The target was a nuclear transport factor 2 family protein from Xanthomonas, with the sequence: MSPVPRHLVAAATPAAGARGSARIDAAQPLVEDRHAASGGPRWQRSMRGMRVLCAISLWLSAFAAIAGESPVRTVQTFYAWAIAPKHADGDVAQVRHLLGRELFAALEAQRAYEAACAKLVPADVKPHMLDQSPFFLWPDQPTALVSTTAQVTGDTAQVRARLAIDDQQWTDTLVLGRQDDRWVILDIAWQEGTLTQRLAAFAAQRCAP

The starting design was a minibinder of 66 residues: SYDDMSNEELIEALFNEVLKDYFKDLAGIDIDFEETITPPKLPNGKTVTVTIKKKGGKKDVEIAVQ

Predicted complex (target, then binder):
Amino acid sequence: MSPVPRHLVAAATPAAGARGSARIDAAQPLVEDRHAASGGPRWQRSMRGMRVLCAISLWLSAFAAIAGESPVRTVQTFYAWAIAPKHADGDVAQVRHLLGRELFAALEAQRAYEAACAKLVPADVKPHMLDQSPFFLWPDQPTALVSTTAQVTGDTAQVRARLAIDDQQWTDTLVLGRQDDRWVILDIAWQEGTLTQRLAAFAAQRCAP
Amino acid sequence: SYDDMSNEELIEALFNEVLKDYFKDLAGIDIDFEETITPPKLPNGKTVTVTIKKKGGKKDVEIAVQ
């Protein structure tokens, strides 16, 4: 499904929506209800249209359920937090509402793992810990979110986020799902590996004495 | 098949009943974005794809029916 605009009219202005191949004047049967006093035969003609309208209404209800808040907004809000000058992962609870239940639990488990490891080494030894934000592949994290491209299918979405530091850009892919009627982040895929794989790897390691 | 809804009527219904609110929700996004939504197939088996774009402050909506 390429976004080649076969149906677009170049003058598409935001509030008006698509003027593409849609001839909005198809509303003549509908808008002609100004002649509603004569609606008998037109209503009869709509008997077949009633089945189509009922099916379309059910379809629109299903579409409305998946077209609630945008997953792009979730991603934008998350990166505004994650990129902030404090570099990171301040208190993950601050973005709990943007994270899937399993991902949040894994982040909390990673915090508990690091606390436990810190107790097993001498006070002057750096314990096993992740020395960077967990959300980015490399320690030199981005300073900007440049753009996003999202694909939404049902209760899932993939959002490709173009990130930047100085003159370098790359794309991380976020996997989102709906939980509690909100779009939440389930995982982040980098050029190699994913956030959930990173967290599982931490959970599998033993702290050395 | 008793599919009486033309593509034009479908696009208008989709815009008037759903996309206006969705587009309003996106109004606060400041970065360039593109979002492609693929709802469930229509009862007549056709697939609708909606792409919403914002580039350089310009907003655009593309609806494709197959």

The site combined a largely hydrophobic helical surface of the target, around Trp59 and Phe63, with a strand running from Leu145 to Thr153. The binder laid its first helix against the former and paired its first strand with the latter, while the intervening loop lay against target Val72 and Arg73. All structures were computed, and every binding outcome was inferred from them rather than measured. Residues below belong to the binder unless assigned to the target.

The first mutant had aspartate in place of Ala64, and predicted binding went up. On the third strand, alanine had only grazed target His7, whereas aspartate met target Ala18 and hydrogen-bonded to target Ser21. The binder also shifted, pairing the backbone of Ile63 with that of target Ala22, so the benefit may have been indirect. This mutant became the current lead.

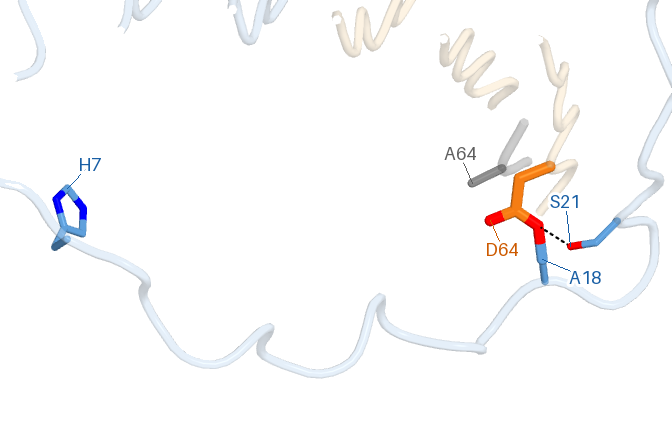
Aspartate in place of Ala64 is shown near target His7, Ala18 and Ser21, with the old side chain gray, the new one orange and target residues blue. In every panel, a dashed line is a polar contact in that particular model; a bond that most other predictions lack is treated as absent in the text.

With asparagine in place of Asp64, binding was predicted to be essentially unchanged. The binder moved, and the neutral amide made no lasting contact with the target, suggesting that neither the charge nor the bond to target Ser21 was essential. Aspartate was retained.

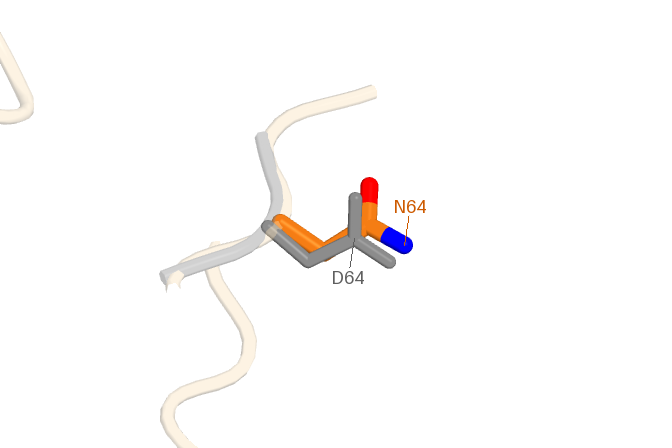
Asparagine in place of Asp64 is shown with the old binder laid onto the new pose and no target residue close enough to draw.

Given aspartate in place of Ile29 and alanine in place of Thr36, the next mutant was expected to fall far short of the current lead. Ile29, in the loop, had rested against target Val72 and Arg73, and Thr36 had paired through its backbone with target Ala150 and Val152. The mutant could not be placed reliably and was dropped. A charge beside valine or alanine's lower strand propensity could have been responsible.

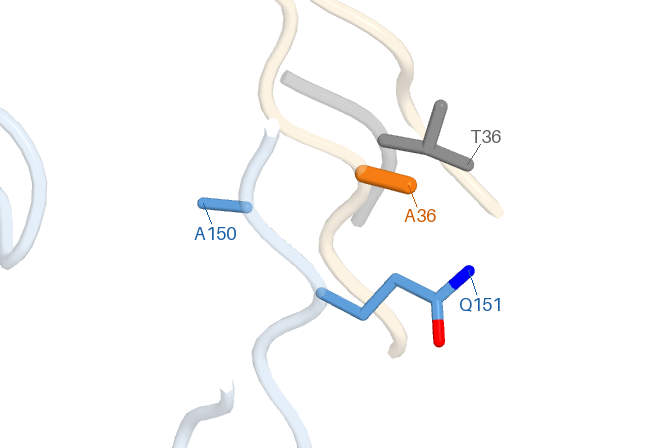
Alanine in place of Thr36 is shown beside target Ala150 and Gln151.

Alanine in place of Ile29, with tyrosine in place of Lys59, left modelled binding about as tight as before. Alanine gave up target Val72 and Arg73 and merely brushed target Gln76. On the third strand, a contact with target Ala26 gave way to a backbone hydrogen bond with target Ile24. Either a small residue was tolerable at position 29 or tyrosine compensated for it; neither edit was kept.

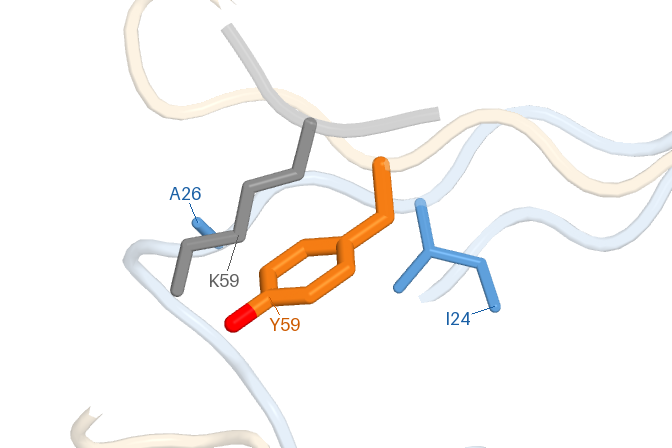
Tyrosine in place of Lys59 is shown with target Ile24 and Ala26.

Modelled with valine in place of Leu26 and methionine in place of Ile31, the binder seemed weaker, and both edits were discarded. Helical position 26 made no sustained target contact either way, and methionine preserved the loop's contacts with target Gln76 and Leu145. Asp64 lost its bond to target Ser21, but that had already appeared dispensable, so the contacts explained little.

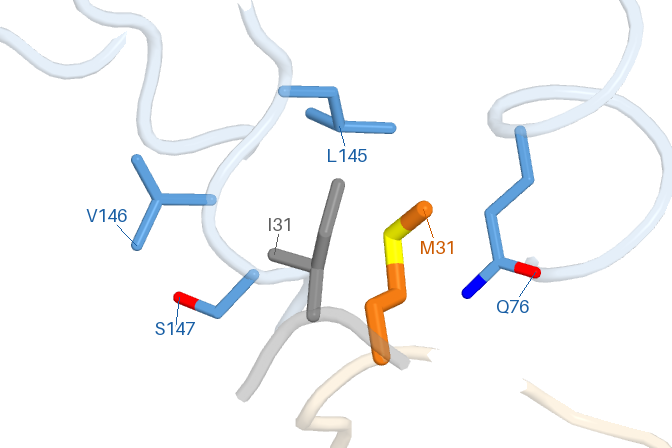
Methionine in place of Ile31 is shown among target Gln76, Leu145, Val146 and Ser147.

With tyrosine in place of Phe15 and leucine in place of Phe23, predicted binding rose. Both lay in the first helix, where tyrosine kept the contact with target Ile24 and leucine relinquished one with target Ala26. Elsewhere, Asn7 and the backbone of Val65 engaged target Gly20, and Glu8 reached target Pro14. A closer fit to the target's N-terminal region may have helped, although neither edit could be credited alone. Both entered the current lead.

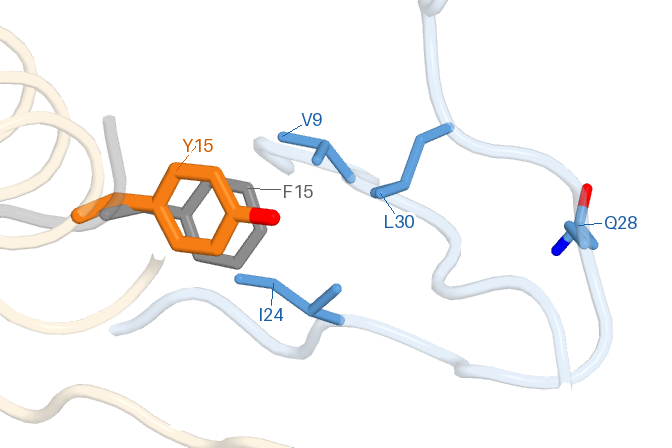
Tyrosine in place of Phe15 is shown with target Val9, Ile24, Gln28 and Leu30.

Glutamate in place of Ile29 was predicted to weaken binding greatly. It formed a salt bridge with target Arg73 but lost isoleucine's packing against that residue and target Val72. The ion pair probably could not repay the cost of drawing a carboxylate out of water onto a partly nonpolar patch, a reading consistent with the earlier aspartate and alanine mutants. Isoleucine stayed.

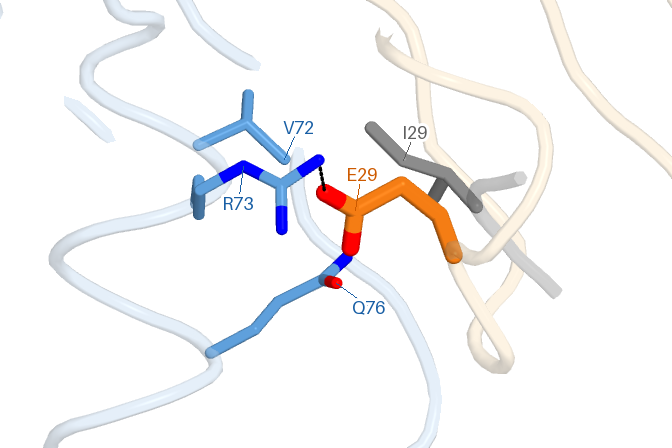
Glutamate in place of Ile29 is shown beside target Val72, Arg73 and Gln76.

Given lysine in place of Ile63, the mutant was expected to bind far less well than the current lead. Isoleucine had joined the third strand to target Ala22 through backbone hydrogen bonding; with lysine, no dependable arrangement of the complex emerged. Losing a hydrophobic, strand-favoring side chain may have unsettled this pairing, and the edit was rejected.

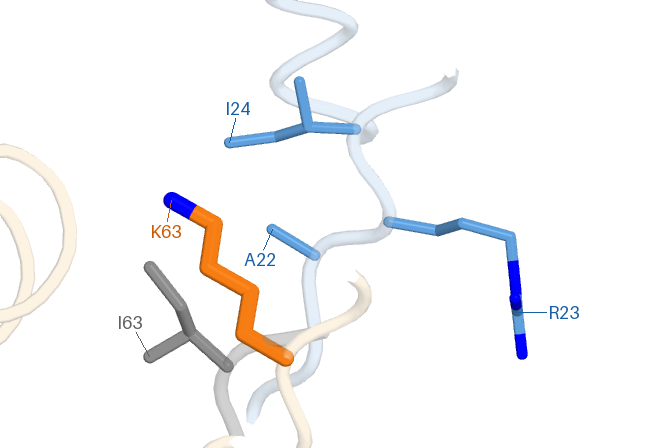
Lysine in place of Ile63 is shown near target Ala22, Arg23 and Ile24, with the mutant laid onto the earlier design's pose.

Lysine in place of Asp4 left computed affinity much as it was. In the binder's opening loop, aspartate had only skimmed target Arg48, Gly49 and Val52, and lysine found no stable partner. The position seemed too peripheral for charge reversal to matter, and Asp4 remained.

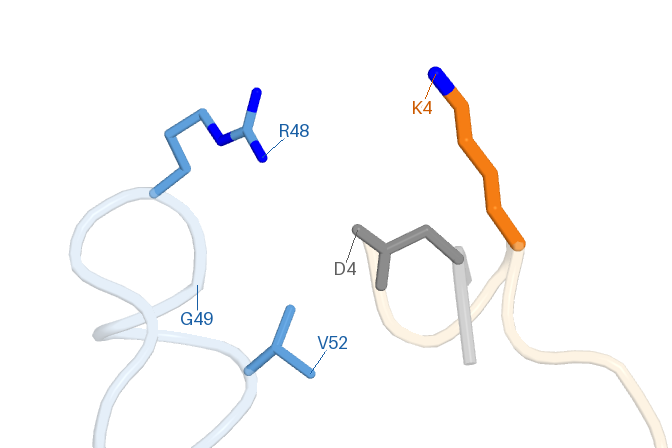
Lysine in place of Asp4 is shown with target Arg48, Gly49 and Val52.

The mutant with leucine in place of Lys59 appeared a stronger binder when modelled. Both residues touched target Ala26 and hydrogen-bonded to it through the backbone, but an uncharged side chain plausibly suited that nonpolar neighbor better. Asn7 also gained a hydrogen bond to the backbone of target Ala18, and Val18 met target Phe63. Leucine was carried forward.

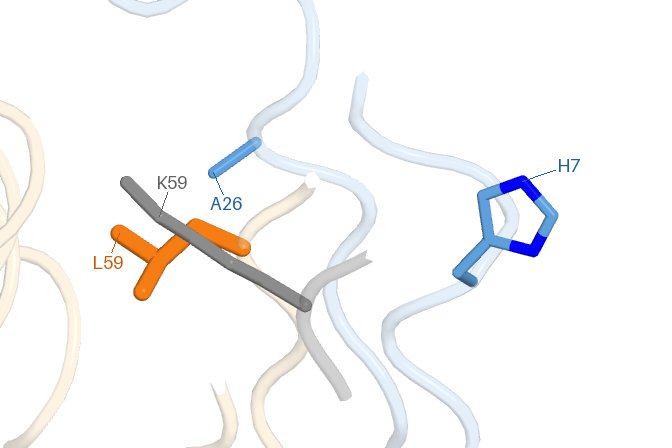
Leucine in place of Lys59 is shown beside target His7 and Ala26.

With glutamate in place of Leu26, predicted binding stayed roughly level. Leucine had scarcely reached target Ser70, whereas glutamate hydrogen-bonded to it in a shifted pose. Glu35 meanwhile lost its own bond to that serine, so the new interaction may simply have replaced an old one. The edit was not adopted.

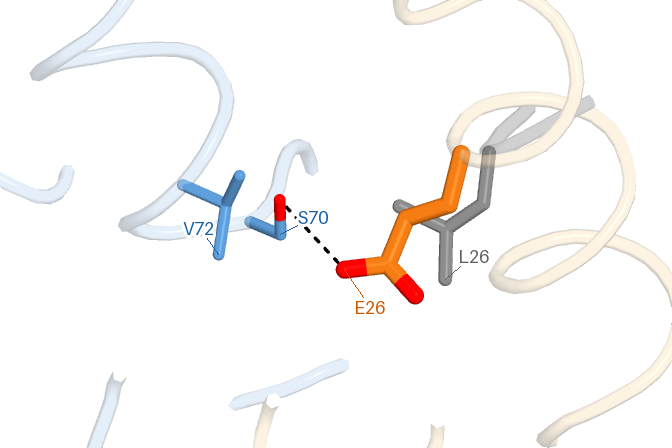
Glutamate in place of Leu26 is shown with target Ser70 and Val72.

For threonine in place of Leu26 together with isoleucine in place of Glu35, the prediction was weaker binding. Position 26 remained marginal to the interface. On the first strand, isoleucine lay against target Val72 and Ala150 but lacked glutamate's hydrogen bond to target Ser70 and its contact with target Val152. Those losses may have mattered, as may the poor helix propensity that threonine shares with valine. The current lead stood.

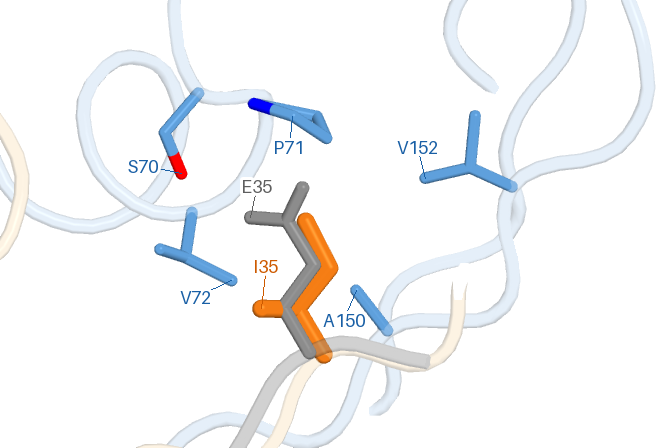
Isoleucine in place of Glu35 is shown among target Ser70, Pro71, Val72, Ala150 and Val152.

Given glutamine in place of Lys20 and proline in place of Asp30, the mutant was expected to surpass the current lead in binding. Glutamine surrendered the helix's salt bridge to target Glu32, while proline settled against target Gln76, which aspartate had hardly reached. Val18, Leu19 and Tyr22 all gained contact with target Ile66. A stiffer loop or the repacked helix may have outweighed the lost ion pair, but the edits were not tested separately. Both were kept.

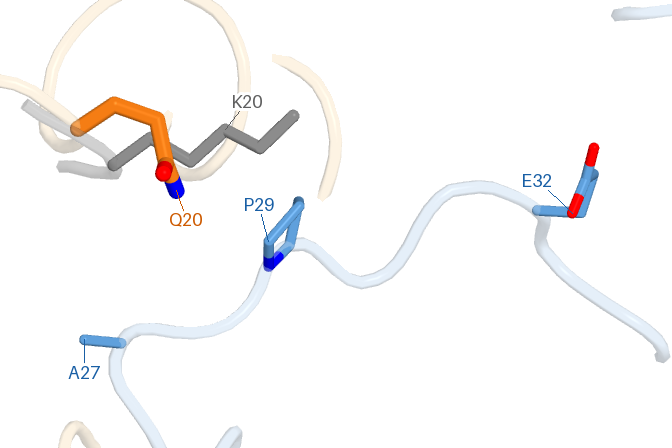
Glutamine in place of Lys20 is shown near target Ala27, Pro29 and Glu32.

Serine in place of Thr36, with leucine in place of Asp60, left the binder holding about as tightly in the model. Serine preserved the backbone pairing with target Ala150 and Val152. On the third strand, leucine still leaned on target Arg23, though without aspartate's salt bridge. The shifted complex apparently accommodated both edits, but neither was retained.

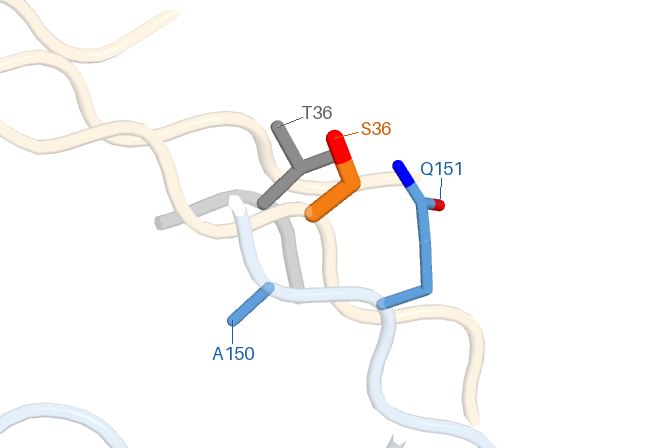
Serine in place of Thr36 is shown beside target Ala150 and Gln151.

Modelled with tryptophan in place of Asp32 and lysine in place of Val61, the binder seemed far weaker, and the edits were set aside. Loop position 32 kept its backbone bond to target Thr148, while position 61 lost a glancing contact with target Ile24. As the binder moved, Pro30 left target Gln76 and Asp60 lost its salt bridge to target Arg23. Lysine may again have disturbed the third strand, although the bulky tryptophan could also have been responsible.

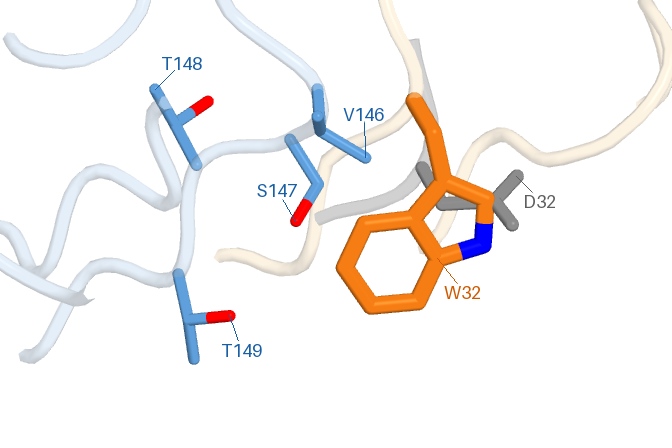
Tryptophan in place of Asp32 is shown along target Val146, Ser147, Thr148 and Thr149.

The best design overall carried Tyr15, Gln20, Leu23, Pro30, Leu59 and Asp64. It had a confidently modelled interface and was predicted to bind far better than the starting design. Its sequence was: SYDDMSNEELIEALYNEVLQDYLKDLAGIPIDFEETITPPKLPNGKTVTVTIKKKGGKLDVEIDVQ

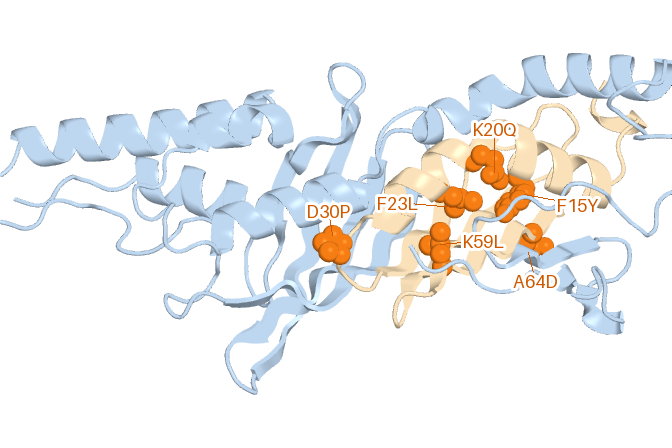
The whole final complex is shown with the target pale blue, the binder pale orange and the side chains that differ from the start as orange spheres.

Taken together, the predictions favored a binder that joined hydrophobic packing to strand pairing. Nonpolar and aromatic side chains at Leu10, Leu14, Val18, Leu19 and Tyr22, supported by Pro39, Leu42 and Val48, covered target Trp59, Leu60, Phe63 and Ile66, although none of these positions was edited. The backbones of residues 32, 34, 36 and 38 paired with target Thr148, Ala150 and Val152, and Glu35 supplied a polar partner for target Ser70. The loop was best served by nonpolar residues, with Ile29, Pro30 and Ile31 covering the patch around target Val72, Arg73 and Gln76. The third strand fared best with hydrophobic residues at positions 59 and 63, and possibly 61.

The predictions argued against an acidic residue at position 29, even one forming a salt bridge, and against lysine at position 63. Less certainly, because the edits came in pairs, they disfavored lysine at 61, tryptophan at 32, methionine at 31, isoleucine at 35 and beta-branched residues at helical position 26.